User: Which surface of the target does this minibinder cover? The target is UPF0248 protein M1425_2629 from Saccharolobus islandicus.

Target sequence: MKIKDAVNMIRWKYREKIDDYVVIIIDRLTENGLKEISFSEIDDVDNNYLYLKSEENTVIPLHRVLMIKRKSDNALIWKR

Starting binder: GDDEEYFTPENRRLAAAFERDQPPRIRGLAAFLVRQDREKLRRGVSARRLREITRRAYRNADPDASEEEAEAMFAYVLARAREQ

Co-folded model of the target and the binder:
């Protein structure tokens, strides 16, 4: 399953518990090179980009998304 | 006013060229930035501040983008965000 489809499936299927889901991305500015983004921050997704709800117009290239996890049980939902 | 700084004939030319030449890959990104900047203009955010935000968002999304490409994206986005 492609990352765009996984993101959209989760936003639809788990919409009432969306705060429990996060994307893990590559981020060179963090100590471990990874960053966690809550699904509640996601505005939209297309074939190339993940768009975030933010005053900074944050946009993440999809190739930087490594995995999707559920916070409550640390389950791996999707992996690149 | 200060906001008219970026509504110049040159920036209108850049916006038109960007609209004509934009790769399909960044079409979604451009549309997202127009929506975001339109909202911020409505709330009174200055065009100078929008330039900082919009160019940074574009460069983060496309690290290979030149300064000229980033400015063209901003000119396009600002022109469309100001329209009805």

Expert: It covers strands bearing the target's Asp43, Tyr49, Tyr51 and Val59, and a loop bearing Glu55, Glu56 and Asn57, using its own helices 3 and 4. All structures and changes in binding described here are computed, not measured.

User: The first step changes binder leucine 33 to tyrosine, in helix 3. The leucine rests against target Asn57.

Expert: This is predicted to bind far more weakly than the start. No reliable pose emerges, though the ring may be too bulky here.

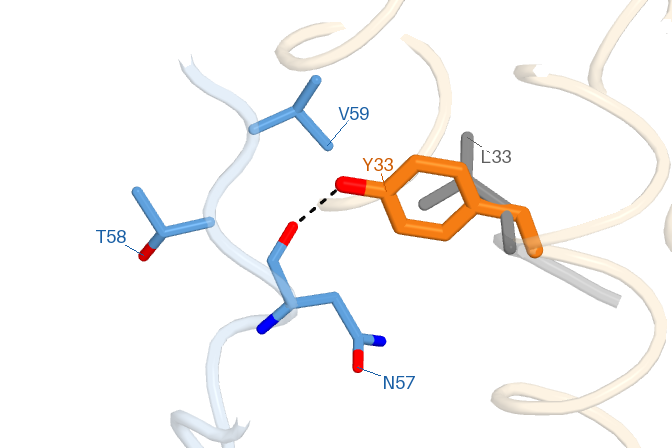
Leucine 33 to tyrosine is shown near target Asn57, with the old side chain gray, the new one orange and target residues blue. Dashes in these pictures mark polar contacts in a single prediction; the description keeps to bonds found in a majority of the models.

User: What about binder phenylalanine 32 to isoleucine? The ring lies against target Tyr51, Asn57 and Val59.

Expert: The modelled interface deteriorates, and the binder's placement is uncertain. A smaller, branched side chain probably covers this patch less well.

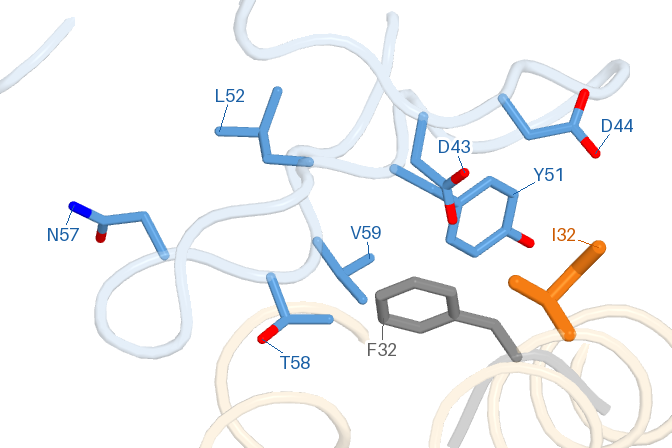
Phenylalanine 32 to isoleucine appears with target Tyr51, Asn57 and Val59.

User: And binder asparagine 60 to leucine, in helix 4? The asparagine grazes target Pro61.

Expert: The replacement is predicted to impair binding. Without a dependable pose, the contacts offer no explanation.

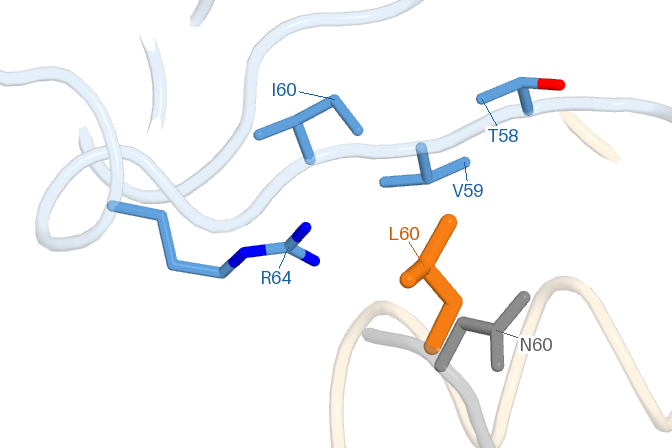
Asparagine 60 to leucine is overlaid on the earlier pose, near target Thr58 and Val59.

User: Binder isoleucine 26, in helix 3, just brushes target Tyr49. How does isoleucine 26 to phenylalanine fare?

Expert: It is predicted to bind far more tightly, giving the best design so far. Phe26 settles against target Tyr49, probably because its ring reaches further and offers a broad aromatic face. Elsewhere, binder Thr54 gains a hydrogen bond to target Asn57, while binder Arg25 loses its bond to Tyr49.

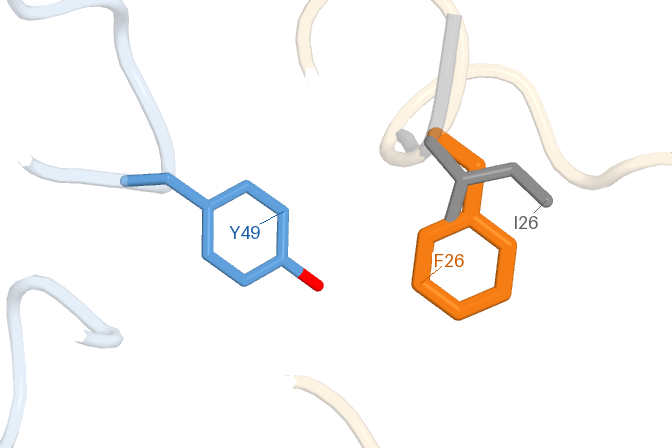
Isoleucine 26 to phenylalanine is drawn beside target Tyr49.

User: With Phe26 carried forward, what of binder arginine 43 to isoleucine? This helix 3 arginine forms a salt bridge with target Glu55.

Expert: That is predicted to destabilize the complex greatly. Isoleucine makes no lasting target contact, and binder Thr54 loses its hydrogen bond. The acidic loop likely favors a positive partner here.

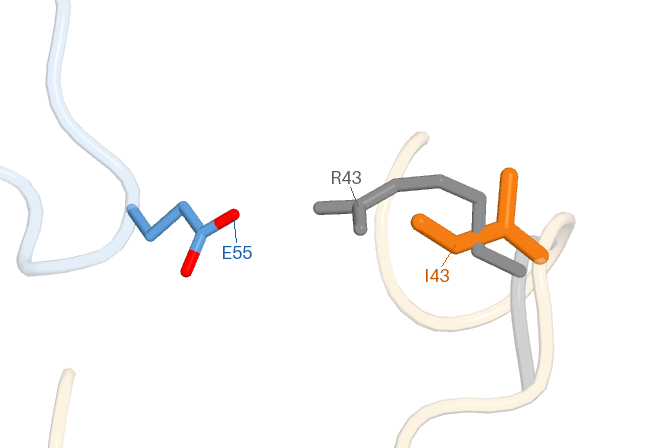
Arginine 43 to isoleucine appears beside target Glu55.

User: Next is binder glutamate 68 to arginine, in helix 5, where the glutamate has no persistent target contact.

Expert: Predicted binding improves, so Arg68 joins Phe26 in the best design so far. It has no persistent contact either, leaving the gain unexplained, although a more positive binder might suit this acidic surface.

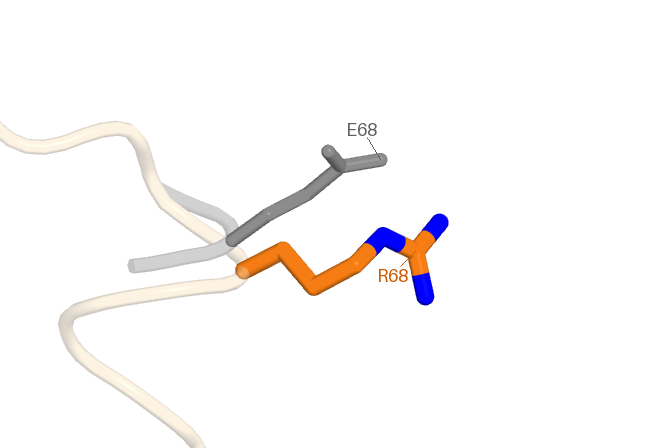
Glutamate 68 to arginine is shown with no target residue near enough to draw.

User: What about binder arginine 49 to asparagine? From helix 4, the arginine pairs with target Glu56.

Expert: The variant is predicted to bind more weakly. The short, neutral asparagine loses that salt bridge, and binder Arg56 also parts from Glu56, so lost charge pairing is a plausible cause. Binder Thr54 loses its bond too.

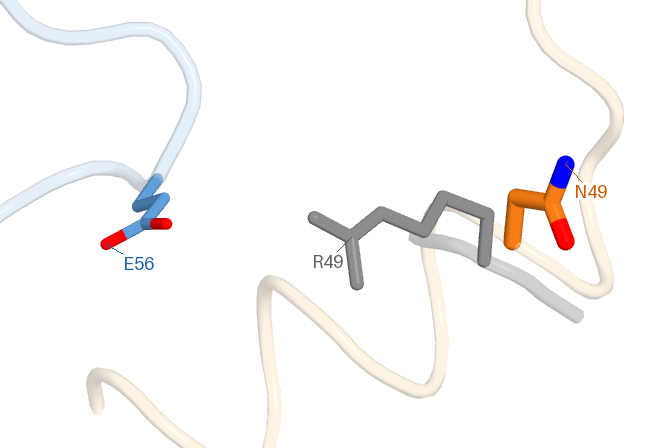
Arginine 49 to asparagine is drawn with target Glu56.

User: And binder phenylalanine 32 to serine? The ring now touches target Asp43, Tyr51, Asn57 and Val59.

Expert: The modelled interface deteriorates sharply, with no trustworthy pose. Serine is presumably much too small to cover that surface.

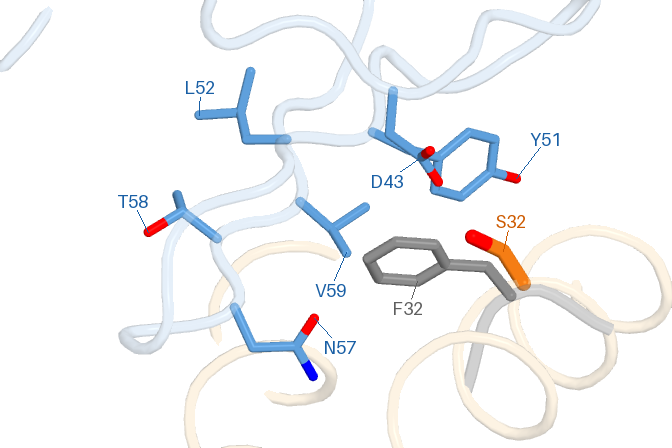
Phenylalanine 32 to serine appears among target Asp43, Tyr51, Asn57 and Val59.

User: Binder Asp37, in helix 3, hydrogen-bonds to target Asn57. What does aspartate 37 to alanine do?

Expert: Predicted binding is about the same, and Asp37 stays. Its bond disappears, along with those from binder Lys40 to target Ser54 and binder Thr54 to target Asn57. Alanine's preference for helices might offset the losses.

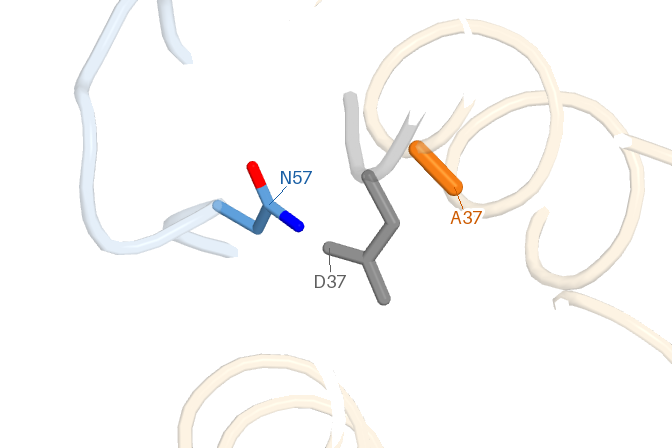
Aspartate 37 to alanine is shown beside target Asn57.

User: What about the neighboring binder glutamine 36 to tyrosine? The glutamine leans on target Asn57.

Expert: This step is predicted to impair binding severely. Tyrosine lies against target Thr58 instead. Despite new salt bridges to target Glu55, binder Phe32, Leu33 and Asp37 lose their contacts with Asn57, suggesting that the ring shifts the fit around the loop.

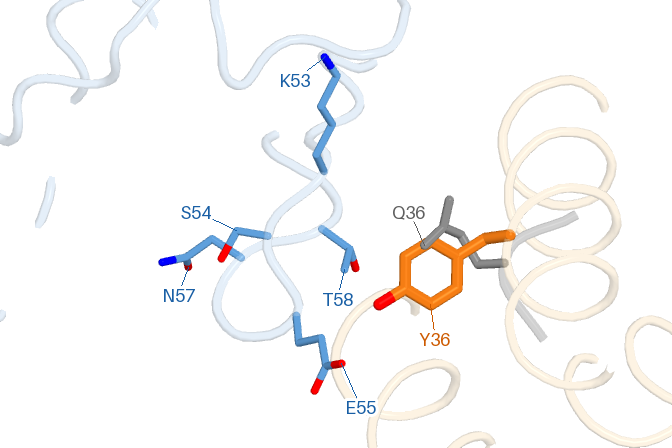
Glutamine 36 to tyrosine appears with target Glu55, Asn57 and Thr58.

User: Back at the hydrogen bond to target Asn57, how about binder aspartate 37 to asparagine?

Expert: Weaker binding is predicted. The amide only skims Asn57, and binder Thr54 loses its bond. Since alanine is tolerated, lost charge alone seems insufficient; asparagine may give up the bond without alanine's benefit to the helix.

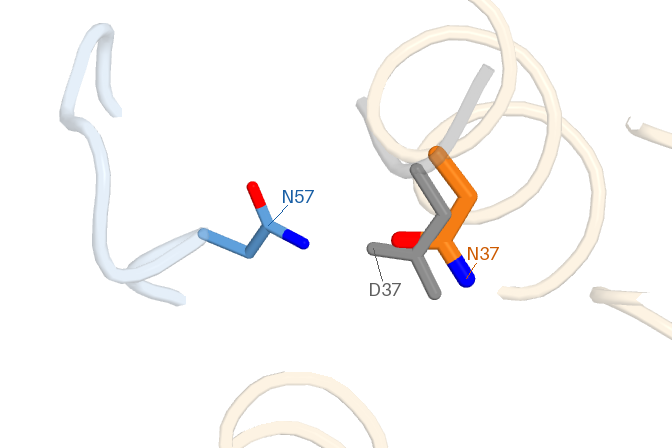
Aspartate 37 to asparagine is drawn beside target Asn57.

User: Next is binder alanine 61 to leucine, in helix 4. The alanine nestles against target Tyr49, with a backbone hydrogen bond to it.

Expert: The complex is predicted to be much less stable. Leucine touches target Tyr49, Val59 and Pro61, but the backbone bond goes, binder Leu29 leaves Tyr49, and binder Thr54 loses its bond. The extra bulk probably wedges the surfaces apart.

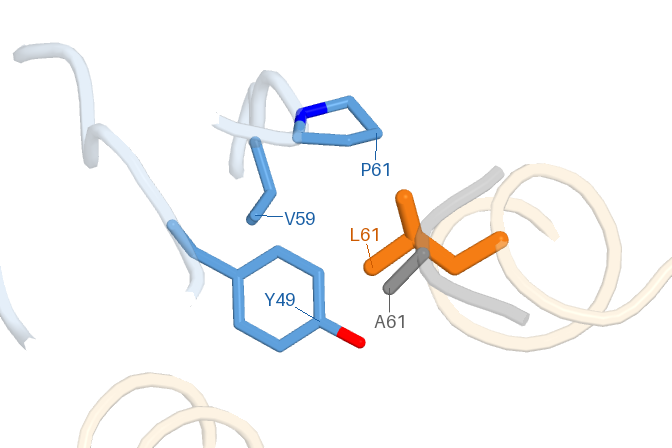
Alanine 61 to leucine appears with target Tyr49, Val59 and Pro61.

User: And binder arginine 35 to leucine? This helix 3 arginine makes a salt bridge with target Asp43.

Expert: It is predicted to bind far more weakly. No pose is convincing, but leucine cannot pair with an acid, which may account for the loss.

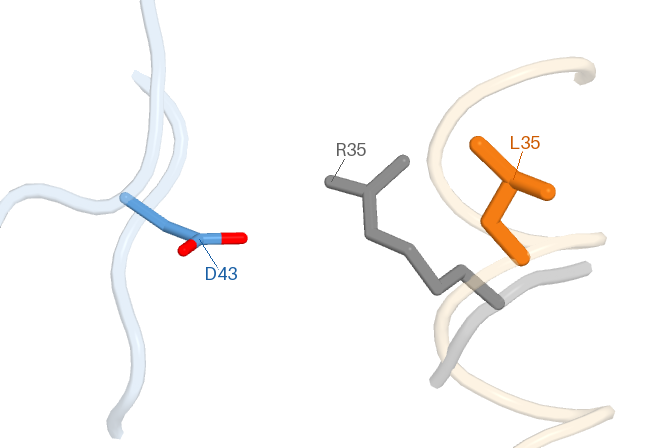
Arginine 35 to leucine is shown beside target Asp43.

User: What of binder phenylalanine 32 to tryptophan, where the ring meets target Asp43, Tyr51, Asn57 and Val59?

Expert: The modelled interface improves, and Trp32 joins Phe26 and Arg68 in the best design so far. It still covers Tyr51, Asn57 and Val59 and now hydrogen-bonds to Asp43, while binder Arg35 switches to target Asp44. A broad ring with an NH donor seems suited to a hydrophobic patch with an acidic edge.

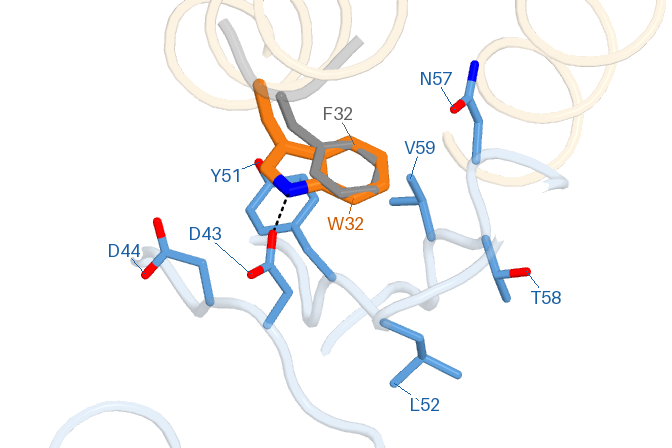
Phenylalanine 32 to tryptophan appears among target Asp43, Asp44, Tyr51, Asn57 and Val59.

User: Binder Gln36 now only grazes target Asp43 and Asn57. What about glutamine 36 to arginine?

Expert: Predicted binding is essentially unchanged, so Gln36 stays. Arginine brushes target Glu55 and Thr58. Binder Lys40 gains a salt bridge to Glu55, while binder Trp32 trades target Asn57 and Val59 for Asp43 and Thr58 as packing partners; gains and losses may cancel.

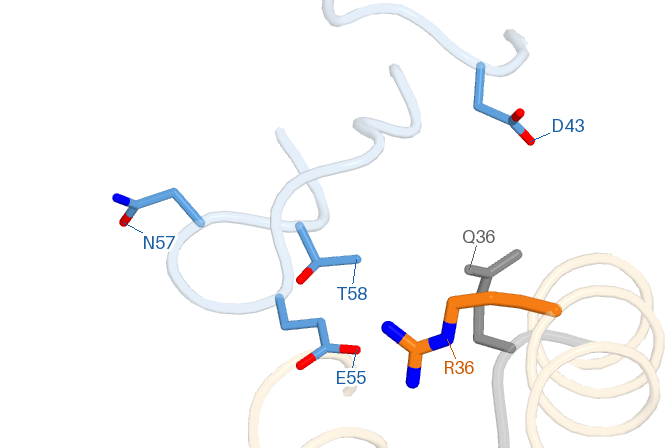
Glutamine 36 to arginine is drawn with target Asp43, Glu55, Asn57 and Thr58.

User: How about binder lysine 40 to leucine, in helix 3? The lysine lies along target Glu55 and hydrogen-bonds to target Asn57 and the Ser54 backbone.

Expert: This is predicted to destabilize the complex greatly. Leucine holds no target contact, and binder Leu33, Asp37 and Arg43 lose theirs with the loop. The lysine appears to anchor this polar network.

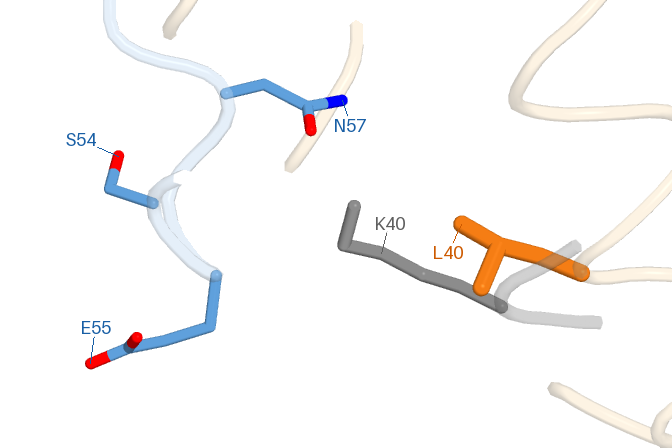
Lysine 40 to leucine appears with target Ser54, Glu55 and Asn57.

User: Starting from those same loop contacts, what does binder lysine 40 to arginine do?

Expert: Much weaker binding is predicted. Arginine keeps the partners and adds a salt bridge and backbone bond to target Glu55, yet binder Asp37 and Thr54 lose their bonds to target Asn57, which bonds to binder Ile53's backbone instead. The larger head group may distort the network.

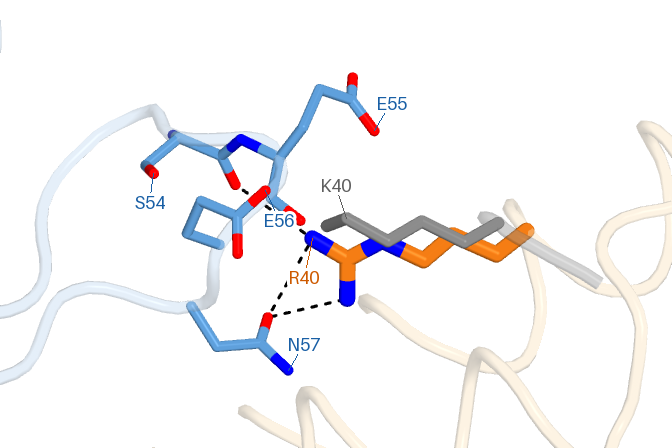
Lysine 40 to arginine is shown along target Ser54, Glu55, Glu56 and Asn57.

User: And binder arginine 25 to valine, in helix 3? The arginine lightly touches target Asn48 and Tyr49.

Expert: The replacement is predicted to impair binding, although valine sits against Asn48. The contacts do not explain this; valine's poorer fit in helices might contribute.

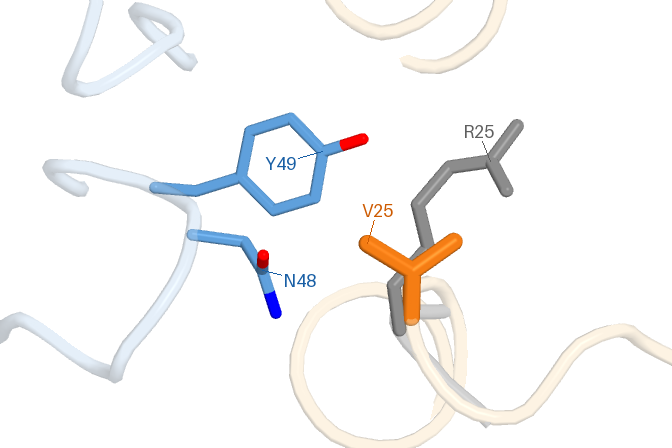
Arginine 25 to valine is drawn near target Asn48 and Tyr49.

User: What about binder tryptophan 32 to arginine? The tryptophan bonds to target Asp43 and covers Tyr51, Asn57 and Val59.

Expert: The modelled interface deteriorates sharply. Arginine pairs with Asp43 and touches Tyr51 but abandons Asn57 and Val59, while binder Leu29, Arg35 and Lys40 also lose contacts. A salt bridge apparently cannot substitute for aromatic coverage.

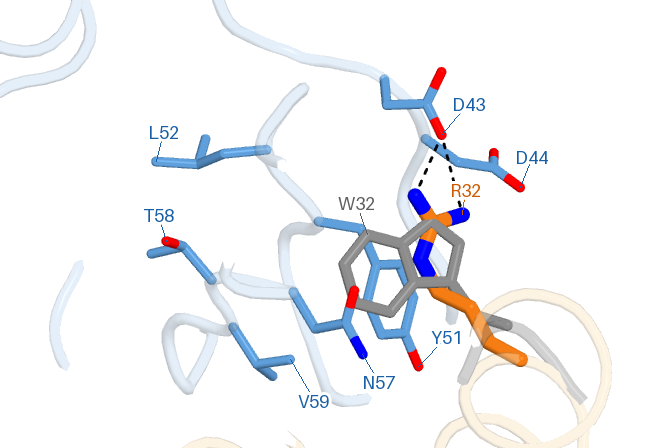
Tryptophan 32 to arginine appears among target Asp43, Tyr51, Asn57 and Val59.

User: Which design ranks highest overall?

Expert: The binder combining isoleucine 26 to phenylalanine, phenylalanine 32 to tryptophan and glutamate 68 to arginine, which is predicted to bind far more tightly than the start.

Its sequence: GDDEEYFTPENRRLAAAFERDQPPRFRGLAAWLVRQDREKLRRGVSARRLREITRRAYRNADPDASEREAEAMFAYVLARAREQ

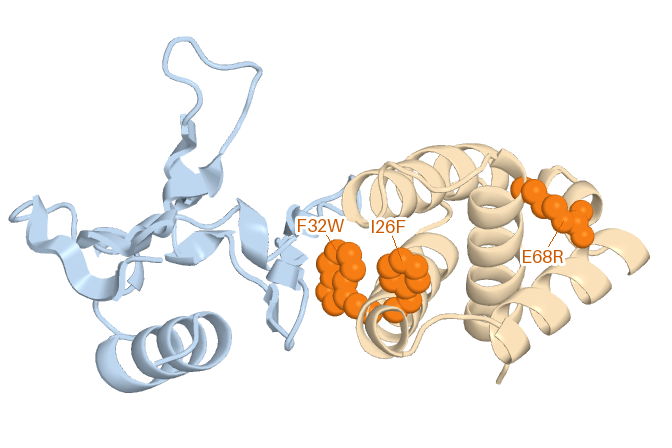
The whole final complex is shown with the target pale blue, the binder pale orange and side chains that differ from the start as orange spheres.

User: So what does this target want from a binder?

Expert: Over the strands, the predictions favor aromatic side chains: binder Phe26 against target Tyr49, and binder Trp32 across target Tyr51, Asn57 and Val59. Binder Leu29 adds hydrophobic contact, and the small Ala61 allows a close approach.

Around the target's acids they favor positive charge, with arginines at binder positions 35, 43 and 49 facing target Asp44, Glu55 and Glu56, and another away from the interface at 68. At binder position 40 they prefer lysine, which joins binder Asp37 and Thr54 in bonding to target Asn57, though alanine is tolerated at 37.

They disfavor losing those positive charges, removing the ring at binder position 32, or introducing tyrosine at 33 or 36, leucine at 61 or arginine at 40. On this surface, added contacts can come with weaker predicted binding when neighboring ones are lost.